# Mutating a nanobody against a ribosome-associated protein

The target is a ribosome-associated protein, or possibly one domain of it: MSIGDDMIRLGQFLKLADVVEAGSAVKEVLASGTVRVNGEVETRRGRQLRPGDEVTLPGEQLRVG

The starting binder is a nanobody, numbered sequentially rather than by an antibody scheme: QVQLVESGGGLVQAGGSLRLSCTASGRLPSGYFMAWFRQAPGKERDRVSAITAGGGITWYHDSVKGRFTISRDNAKNTVYLQMNSLKPEDTAVYYCAAFRFDDDDLSEIPLYWGQGTQVTVSS

Computed backbone of the complex, before any changes:
Amino acid sequence: MSIGDDMIRLGQFLKLADVVEAGSAVKEVLASGTVRVNGEVETRRGRQLRPGDEVTLPGEQLRVG
Amino acid sequence: QVQLVESGGGLVQAGGSLRLSCTASGRLPSGYFMAWFRQAPGKERDRVSAITAGGGITWYHDSVKGRFTISRDNAKNTVYLQMNSLKPEDTAVYYCAAFRFDDDDLSEIPLYWGQGTQVTVSS
Repeated sequence: MSIGDDMIRLGQFLKLADVVEAGSAVKEVLASGTVRVNGEVETRRGRQLRPGDEVTLPGEQLRVG
Repeated sequence: QVQLVESGGGLVQAGGSLRLSCTASGRLPSGYFMAWFRQAPGKERDRVSAITAGGGITWYHDSVKGRFTISRDNAKNTVYLQMNSLKPEDTAVYYCAAFRFDDDDLSEIPLYWGQGTQVTVSS
């Protein structure tokens, strides 16, 4: 089983979770420093996420999985 | 060449359940997602649920959370949508799709669509 088949990147996750309307908004949201992964600020849309990771934004708390 | 074949649609009373299946006829490229979409008459096709190729990550539209469950069996190349507590508003043609995100702008790129299966929920 390939690890790549069960990976999602942070930018993809935010789009899939429907918390941003367009991909260009993902860059702005991440650059603002308001997104955290497991409590730490993450600005890279390519950050790989795993089941069980927590992603937070103002007004949103999302669990991967 | 990959074909997606849906099954399990039909007529059901409000409050009832249906289980949709989507079987892929071949190997999909790495990095794909599977999704269920639905389209009611006069409306646009909307994403209902999605699942990663490995099955570990799922997503649900708010209108179906708690009622629908997406799952997959990779040994059978099959994705399922268990639909419980059905409402007349769930009446639509349901489509299975494989897609990926564009690496640059994250637009959803459909790779394959199934033919659709009708779900009709009567009151």

Every structure here is computed, and every binding outcome is a prediction drawn from those structures, not a measurement.

## Candidate 1

What does I57L, in the binder's CDR2 loop, do to the starting baseline?

It is predicted to diminish binding. I57 rests against target I8, P51 and V64, whereas the mutant cannot be placed reliably on the target. Leucine is similarly hydrophobic but branches farther from the backbone, so shape may matter here. The starting design remains the baseline.

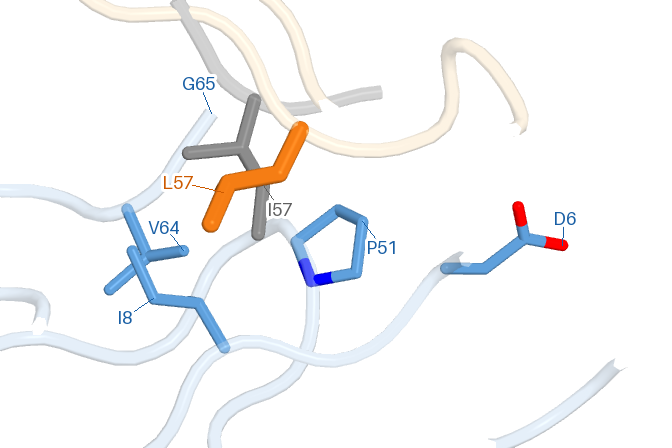
I57L near target I8, P51 and V64, with the old side chain gray, the new one orange and target residues blue. In every panel, a dashed line is a polar contact in that particular model; the text follows the consensus of the predictions, so the two can differ.

## Candidate 2

How does the binder respond to L106Y in CDR3?

The mutation is predicted to be neutral and is not kept. Leucine touches target G11, K15 and V26; tyrosine touches G11, Q12 and R45. Binder framework residue R47 also gains a salt bridge to target D18. The two arrangements may be of similar worth.

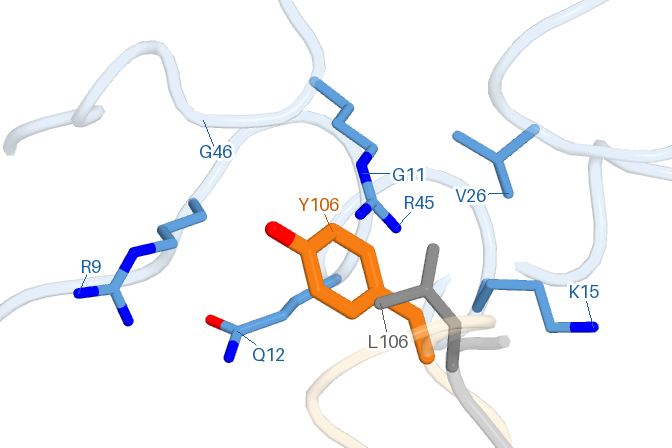
L106Y among target G11, Q12, K15, V26 and R45.

## Candidate 3

What happens when I57T/D105F alters both CDR2 and CDR3?

This candidate is a poorer predicted binder and is dropped. Threonine brings a hydroxyl to the position facing hydrophobic target I8, P51 and V64, while phenylalanine replaces an aspartate that only grazes target G23. Lost hydrophobic contact is a plausible cause, but there is no dependable model of the complex, and either mutation could be responsible.

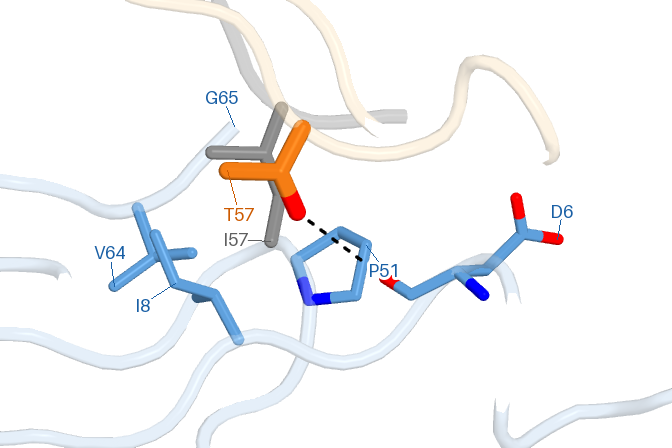
I57T beside target I8, P51 and V64.

## Candidate 4

How does G55R/D105S, which shifts the binder toward positive charge, fare?

It is expected to be a much weaker binder, so the baseline stands. In CDR2, the G55 backbone hydrogen-bonds to target D6, while binder D105 has little contact to lose. Arginine might crowd the loop or disfavor a turn that glycine allows, but the mutant's placement is too uncertain to tell.

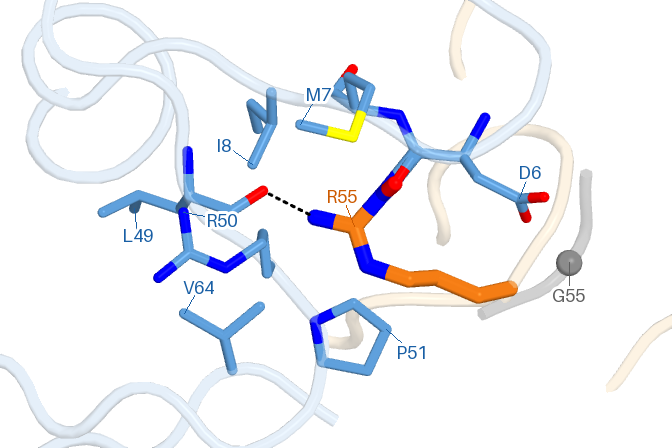
G55R near target D6, M7, R50 and P51.

## Candidate 5

What comes of G56S in CDR2?

It is predicted to boost binding. Serine keeps the backbone hydrogen bond that glycine makes to target D6 and adds a bond from its side chain. A hydroxyl is a good donor for a carboxylate, which probably explains the gain. G56S enters the baseline.

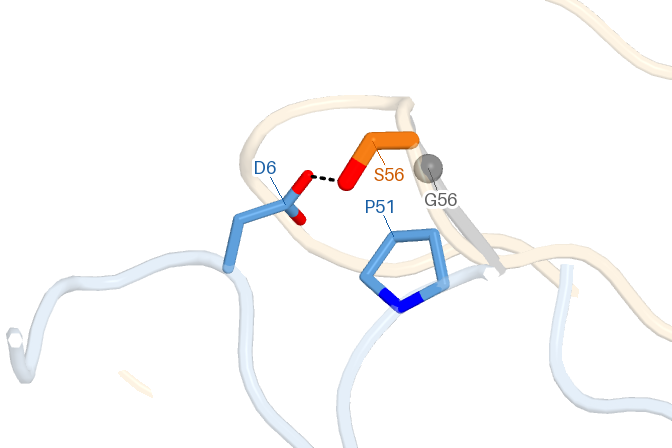
G56S with target D6 and P51.

## Candidate 6

How does T52N/L106D, spanning CDR2 and CDR3, compare with the baseline?

It is expected to be a much stronger binder, and both mutations carry forward. D106 gives up leucine's contacts with target K15 and V26, sits against G11 and Q12, and forms a salt bridge with R45. N52 hydrogen-bonds to the backbone of target D5, where threonine bonded to D6.

Its neighbors follow: binder G54, G55 and S56 lose backbone bonds to target D6, while A53 and G54 engage target D5. Binder S30 also bonds to target S2. Both the charge pairing and the CDR2 rearrangement may help, but their shares cannot be separated.

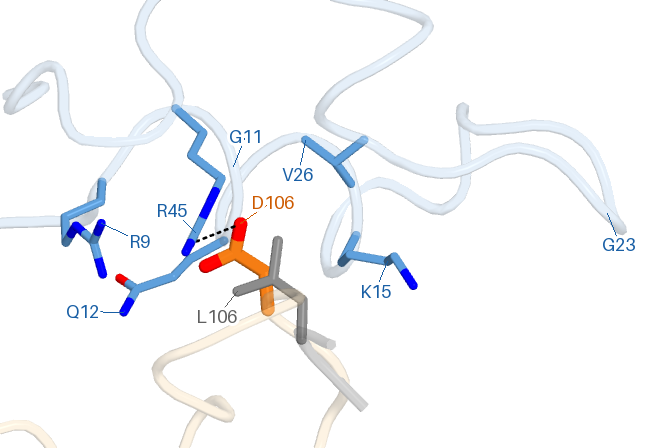
L106D among target G11, Q12, K15, V26 and R45.

## Candidate 7

What does N52F do by placing an aromatic ring in CDR2?

It is predicted to be deleterious, so N52 stays. The ring touches target D6, I8 and L16, and the CDR2 backbone bonds to D6 return. However, asparagine's bond to target D5 disappears, as do contacts from binder S30, G31 and F33. These losses seem to outweigh the added packing.

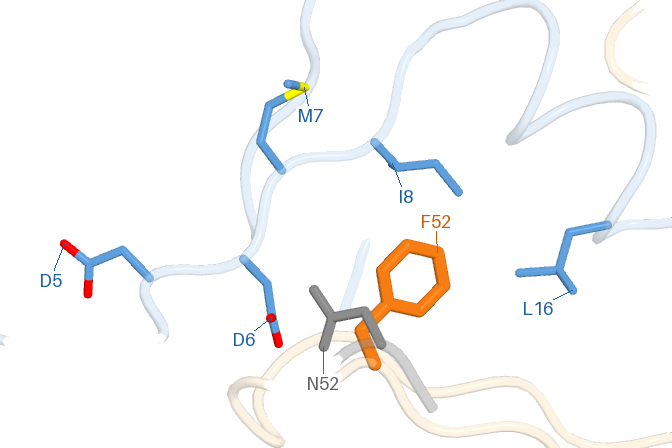
N52F beside target D5, D6, I8 and L16.

## Candidate 8

Where does G55D/D103E leave the design?

The pair is predicted to diminish binding and is set aside. In CDR3, E103 retains the backbone hydrogen bond to target R45. D55 finds no lasting partner, although binder T58 gains a bond to the backbone of target G65. Because G55 lies near target D5, charge repulsion is possible, but the contacts do not establish a cause.

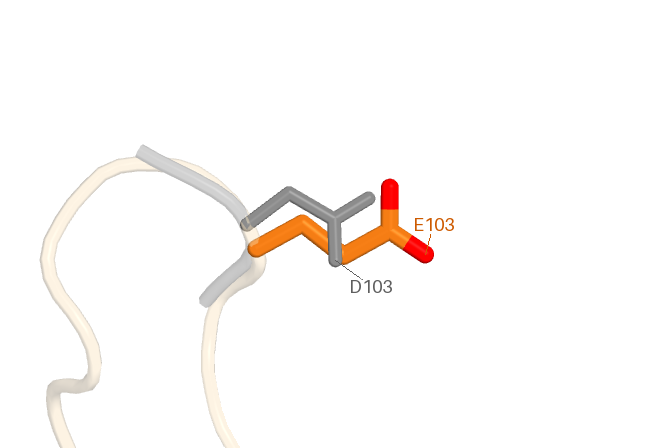
D103E, with no target residue close enough to be drawn.

## Candidate 9

What is the effect of S107D in CDR3?

Predicted binding is about the same, and the baseline keeps serine. S107 only brushes target K15, whereas aspartate forms a salt bridge with it. The cost of drawing water away from both charges may cancel their attraction.

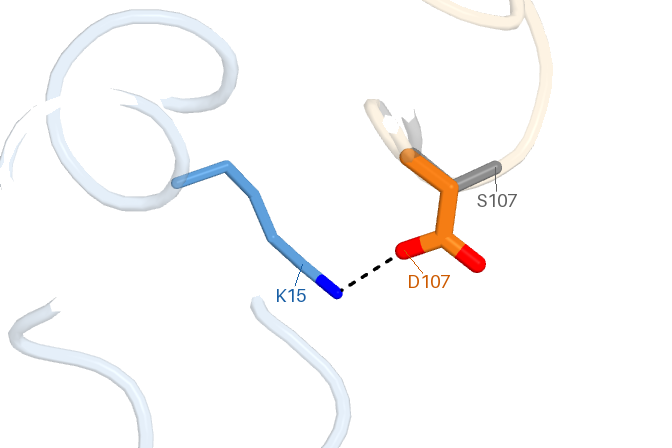
S107D next to target K15.

## Candidate 10

How does A53H/E108L, in CDR2 and CDR3, turn out?

It is predicted to be beneficial and becomes the baseline. Histidine hydrogen-bonds to target D5, which alanine simply touched. Leucine settles against target K15 and L16, which glutamate hardly reached; its nonpolar surface plausibly suits L16 and the hydrocarbon stem of K15.

Binder R47, A50 and I57 also gain contacts, while S30, G31 and G54 lose hydrogen bonds. Neither mutation can be credited alone.

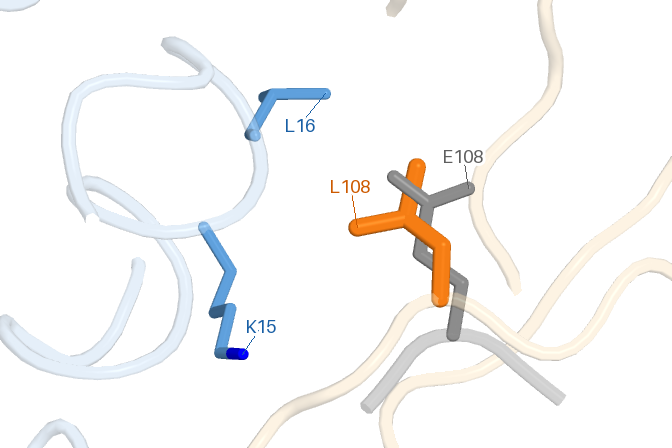
E108L beside target K15 and L16.

## Candidate 11

What follows from A50Y/D103Q?

This is a far poorer predicted binder and is discarded. CDR2 position 50 still touches target L16, and binder position 103 keeps its backbone bond to target R45. Elsewhere, binder F33 and R47 gain contacts, but I57, T58 and D106 lose theirs with target R50, G65 and K15, respectively. The bulky tyrosine may shift the interface, though removing the charge at 103 could also matter.

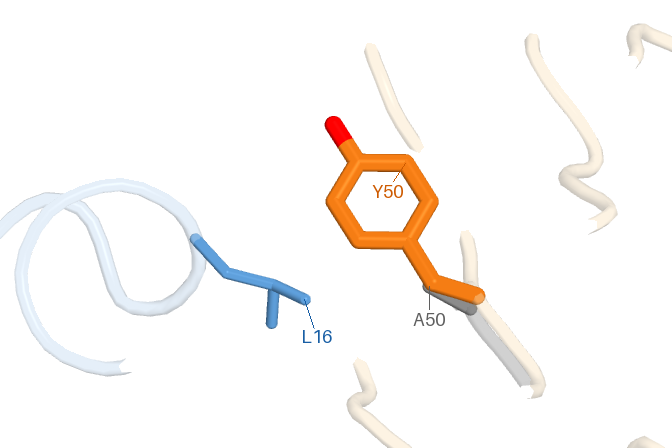
A50Y next to target L16.

## Candidate 12

How does S107D behave now that its neighbor is L108?

It is again predicted to be neutral and is left out. A glancing contact with target K15 once more becomes a salt bridge. Since binder E108 is gone, repulsion from that neighbor is unlikely to be why the bridge adds so little.

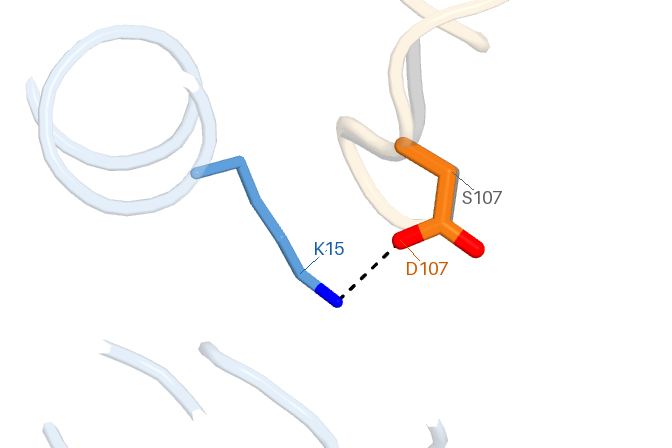
S107D with target K15.

## Candidate 13

What happens with F33W/S107D, which also enlarges a CDR1 ring?

Binding is expected to change little, so the baseline holds. Tryptophan keeps phenylalanine's contact with target I8 and reaches L16, while binder D107 pairs with target K15. Binder H53 loses its bond to target D5, and I57 parts from target R50, so gains and losses may balance.

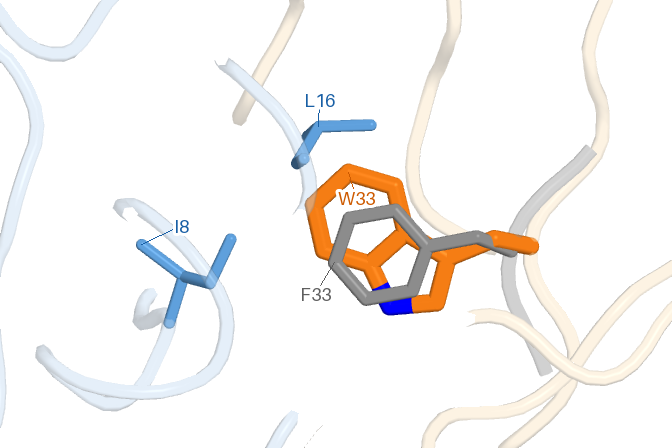
F33W beside target I8 and L16.

## Candidate 14

What does F33W/I57V do by enlarging one side chain and trimming another?

It gives a comparable predicted binder and is not adopted. W33 touches target I8. Valine retains target D6, M7, I8 and P51 but no longer reaches R50 or V64, and binder H53 and T58 lose hydrogen bonds.

Like isoleucine, valine is nonpolar and branches next to the backbone. That may distinguish it from leucine and threonine, although those were tried on a different baseline.

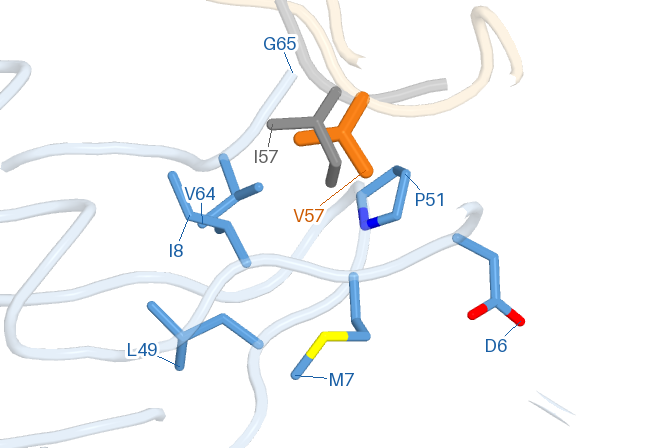
I57V among target D6, M7, I8, P51 and V64.

## Candidate 15

How does the design take glutamine in both CDR2 and CDR3, as S56Q/F101Q?

The pair is predicted to be strongly deleterious and is rejected. In the baseline, S56 bonds to the backbone of target D5, and F101 lies against target I8, Q12 and L16. The mutant yields no trustworthy arrangement. Glutamine may be too long at 56, too polar at 101, or both.

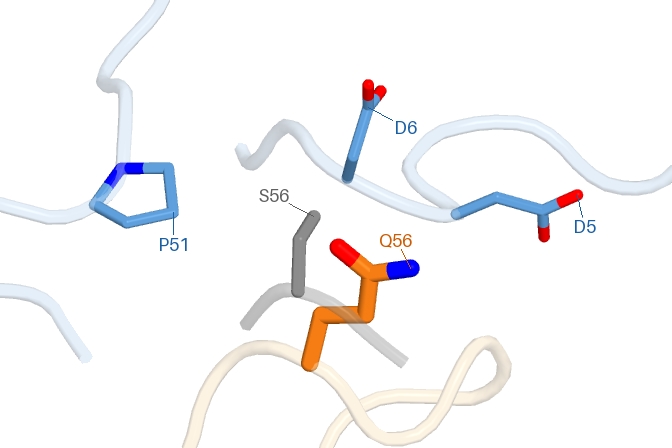
S56Q near target D5, D6 and P51.

## Candidate 16

What does L108R do in CDR3?

It is predicted to diminish binding sharply, so leucine stays. Where leucine nestles against target K15 and L16, arginine only skims L16. Binder D106 also loses contact with target K15. New salt bridges from binder R47 to target D18 and from D106 to target R9 do not compensate. Lost nonpolar packing and a positive charge near K15 are likely reasons.

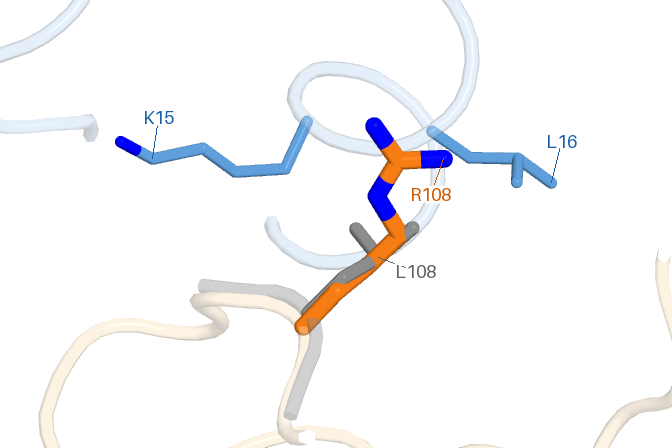
L108R beside target K15 and L16.

## Candidate 17

How does G54R/D106E compare?

It is expected to be a far weaker binder, leaving the baseline unchanged. E106 keeps aspartate's contacts, including the salt bridge to target R45. In CDR2, R54 engages target D6, where glycine only grazed D5.

Meanwhile, binder H53, I57 and D103 lose contacts with target D5, D6 and R45, respectively, and binder D62 approaches the like-charged target E60. Arginine may displace CDR2, but the longer acid could also disturb CDR3.

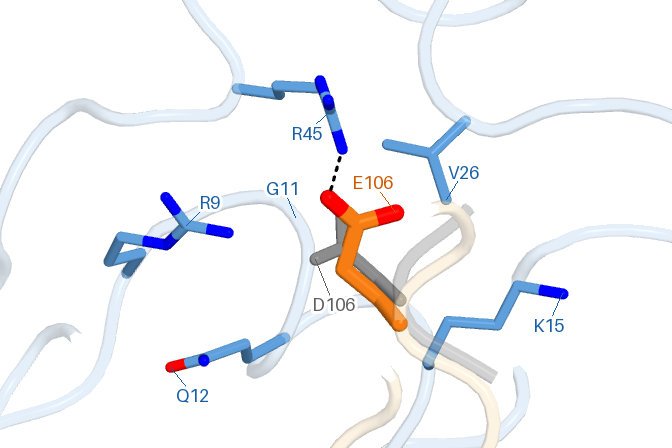
D106E among target G11, Q12, K15 and R45.

## Candidate 18

What does F33W do on its own?

It is predicted to be neutral, and F33 is retained. The larger CDR1 ring touches target L16 as well as I8, but binder H53, I57 and D106 lose contacts with target D5, R50 and K15, respectively. The extra bulk appears merely to trade some contacts for others.

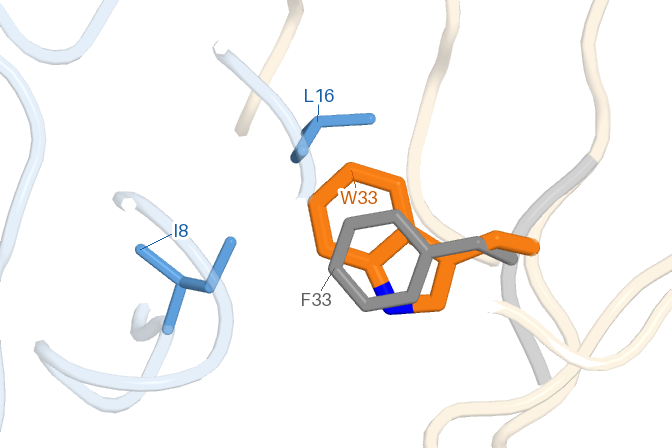
F33W with target I8 and L16.

## What the target wants from a binder

The best design is candidate 10, which carries T52N/A53H/G56S/L106D/E108L. It is a far better predicted binder than the start, with a confidently modelled interface.

Its sequence is: QVQLVESGGGLVQAGGSLRLSCTASGRLPSGYFMAWFRQAPGKERDRVSAINHGGSITWYHDSVKGRFTISRDNAKNTVYLQMNSLKPEDTAVYYCAAFRFDDDDDSLIPLYWGQGTQVTVSS

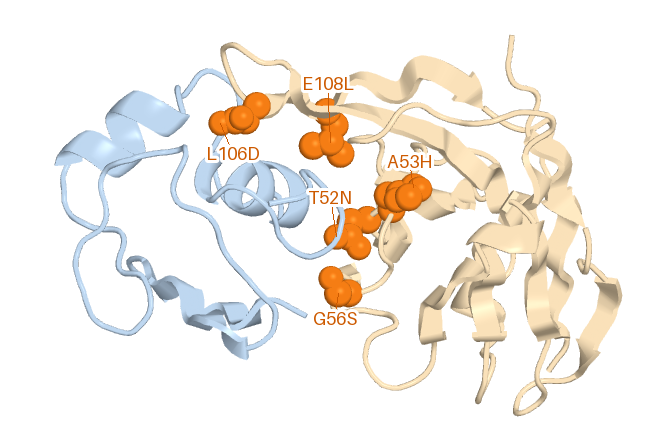
The final complex, with the target pale blue, the binder pale orange and side chains that differ from the start as orange spheres.

The predictions favor nonpolar cover for target I8, L16 and their neighbors, supplied by binder F33, A50, I57, W59, F101 and L108. Position 57 appears to prefer isoleucine or valine, position 33 accepts phenylalanine or tryptophan, and position 108 strongly favors leucine over arginine.

Around this center, the predictions favor hydrogen-bonding side chains at binder N52, H53 and S56, facing target D5, and an acid at 106, facing target R45. Of these gains, only serine's was isolated. Further hydrogen bonds link the backbone of binder D103 and D104 to target R45, and binder R47 and T58 to the target's backbone.

The predictions argue against I57L, N52F and L108R. From paired mutations only, they also disfavor charged replacements for binder G54 or G55, a bulky ring at 50 and loss of the ring at 101. A new contact is not enough by itself: the salt bridge from S107D repeatedly leaves predicted binding about where it was.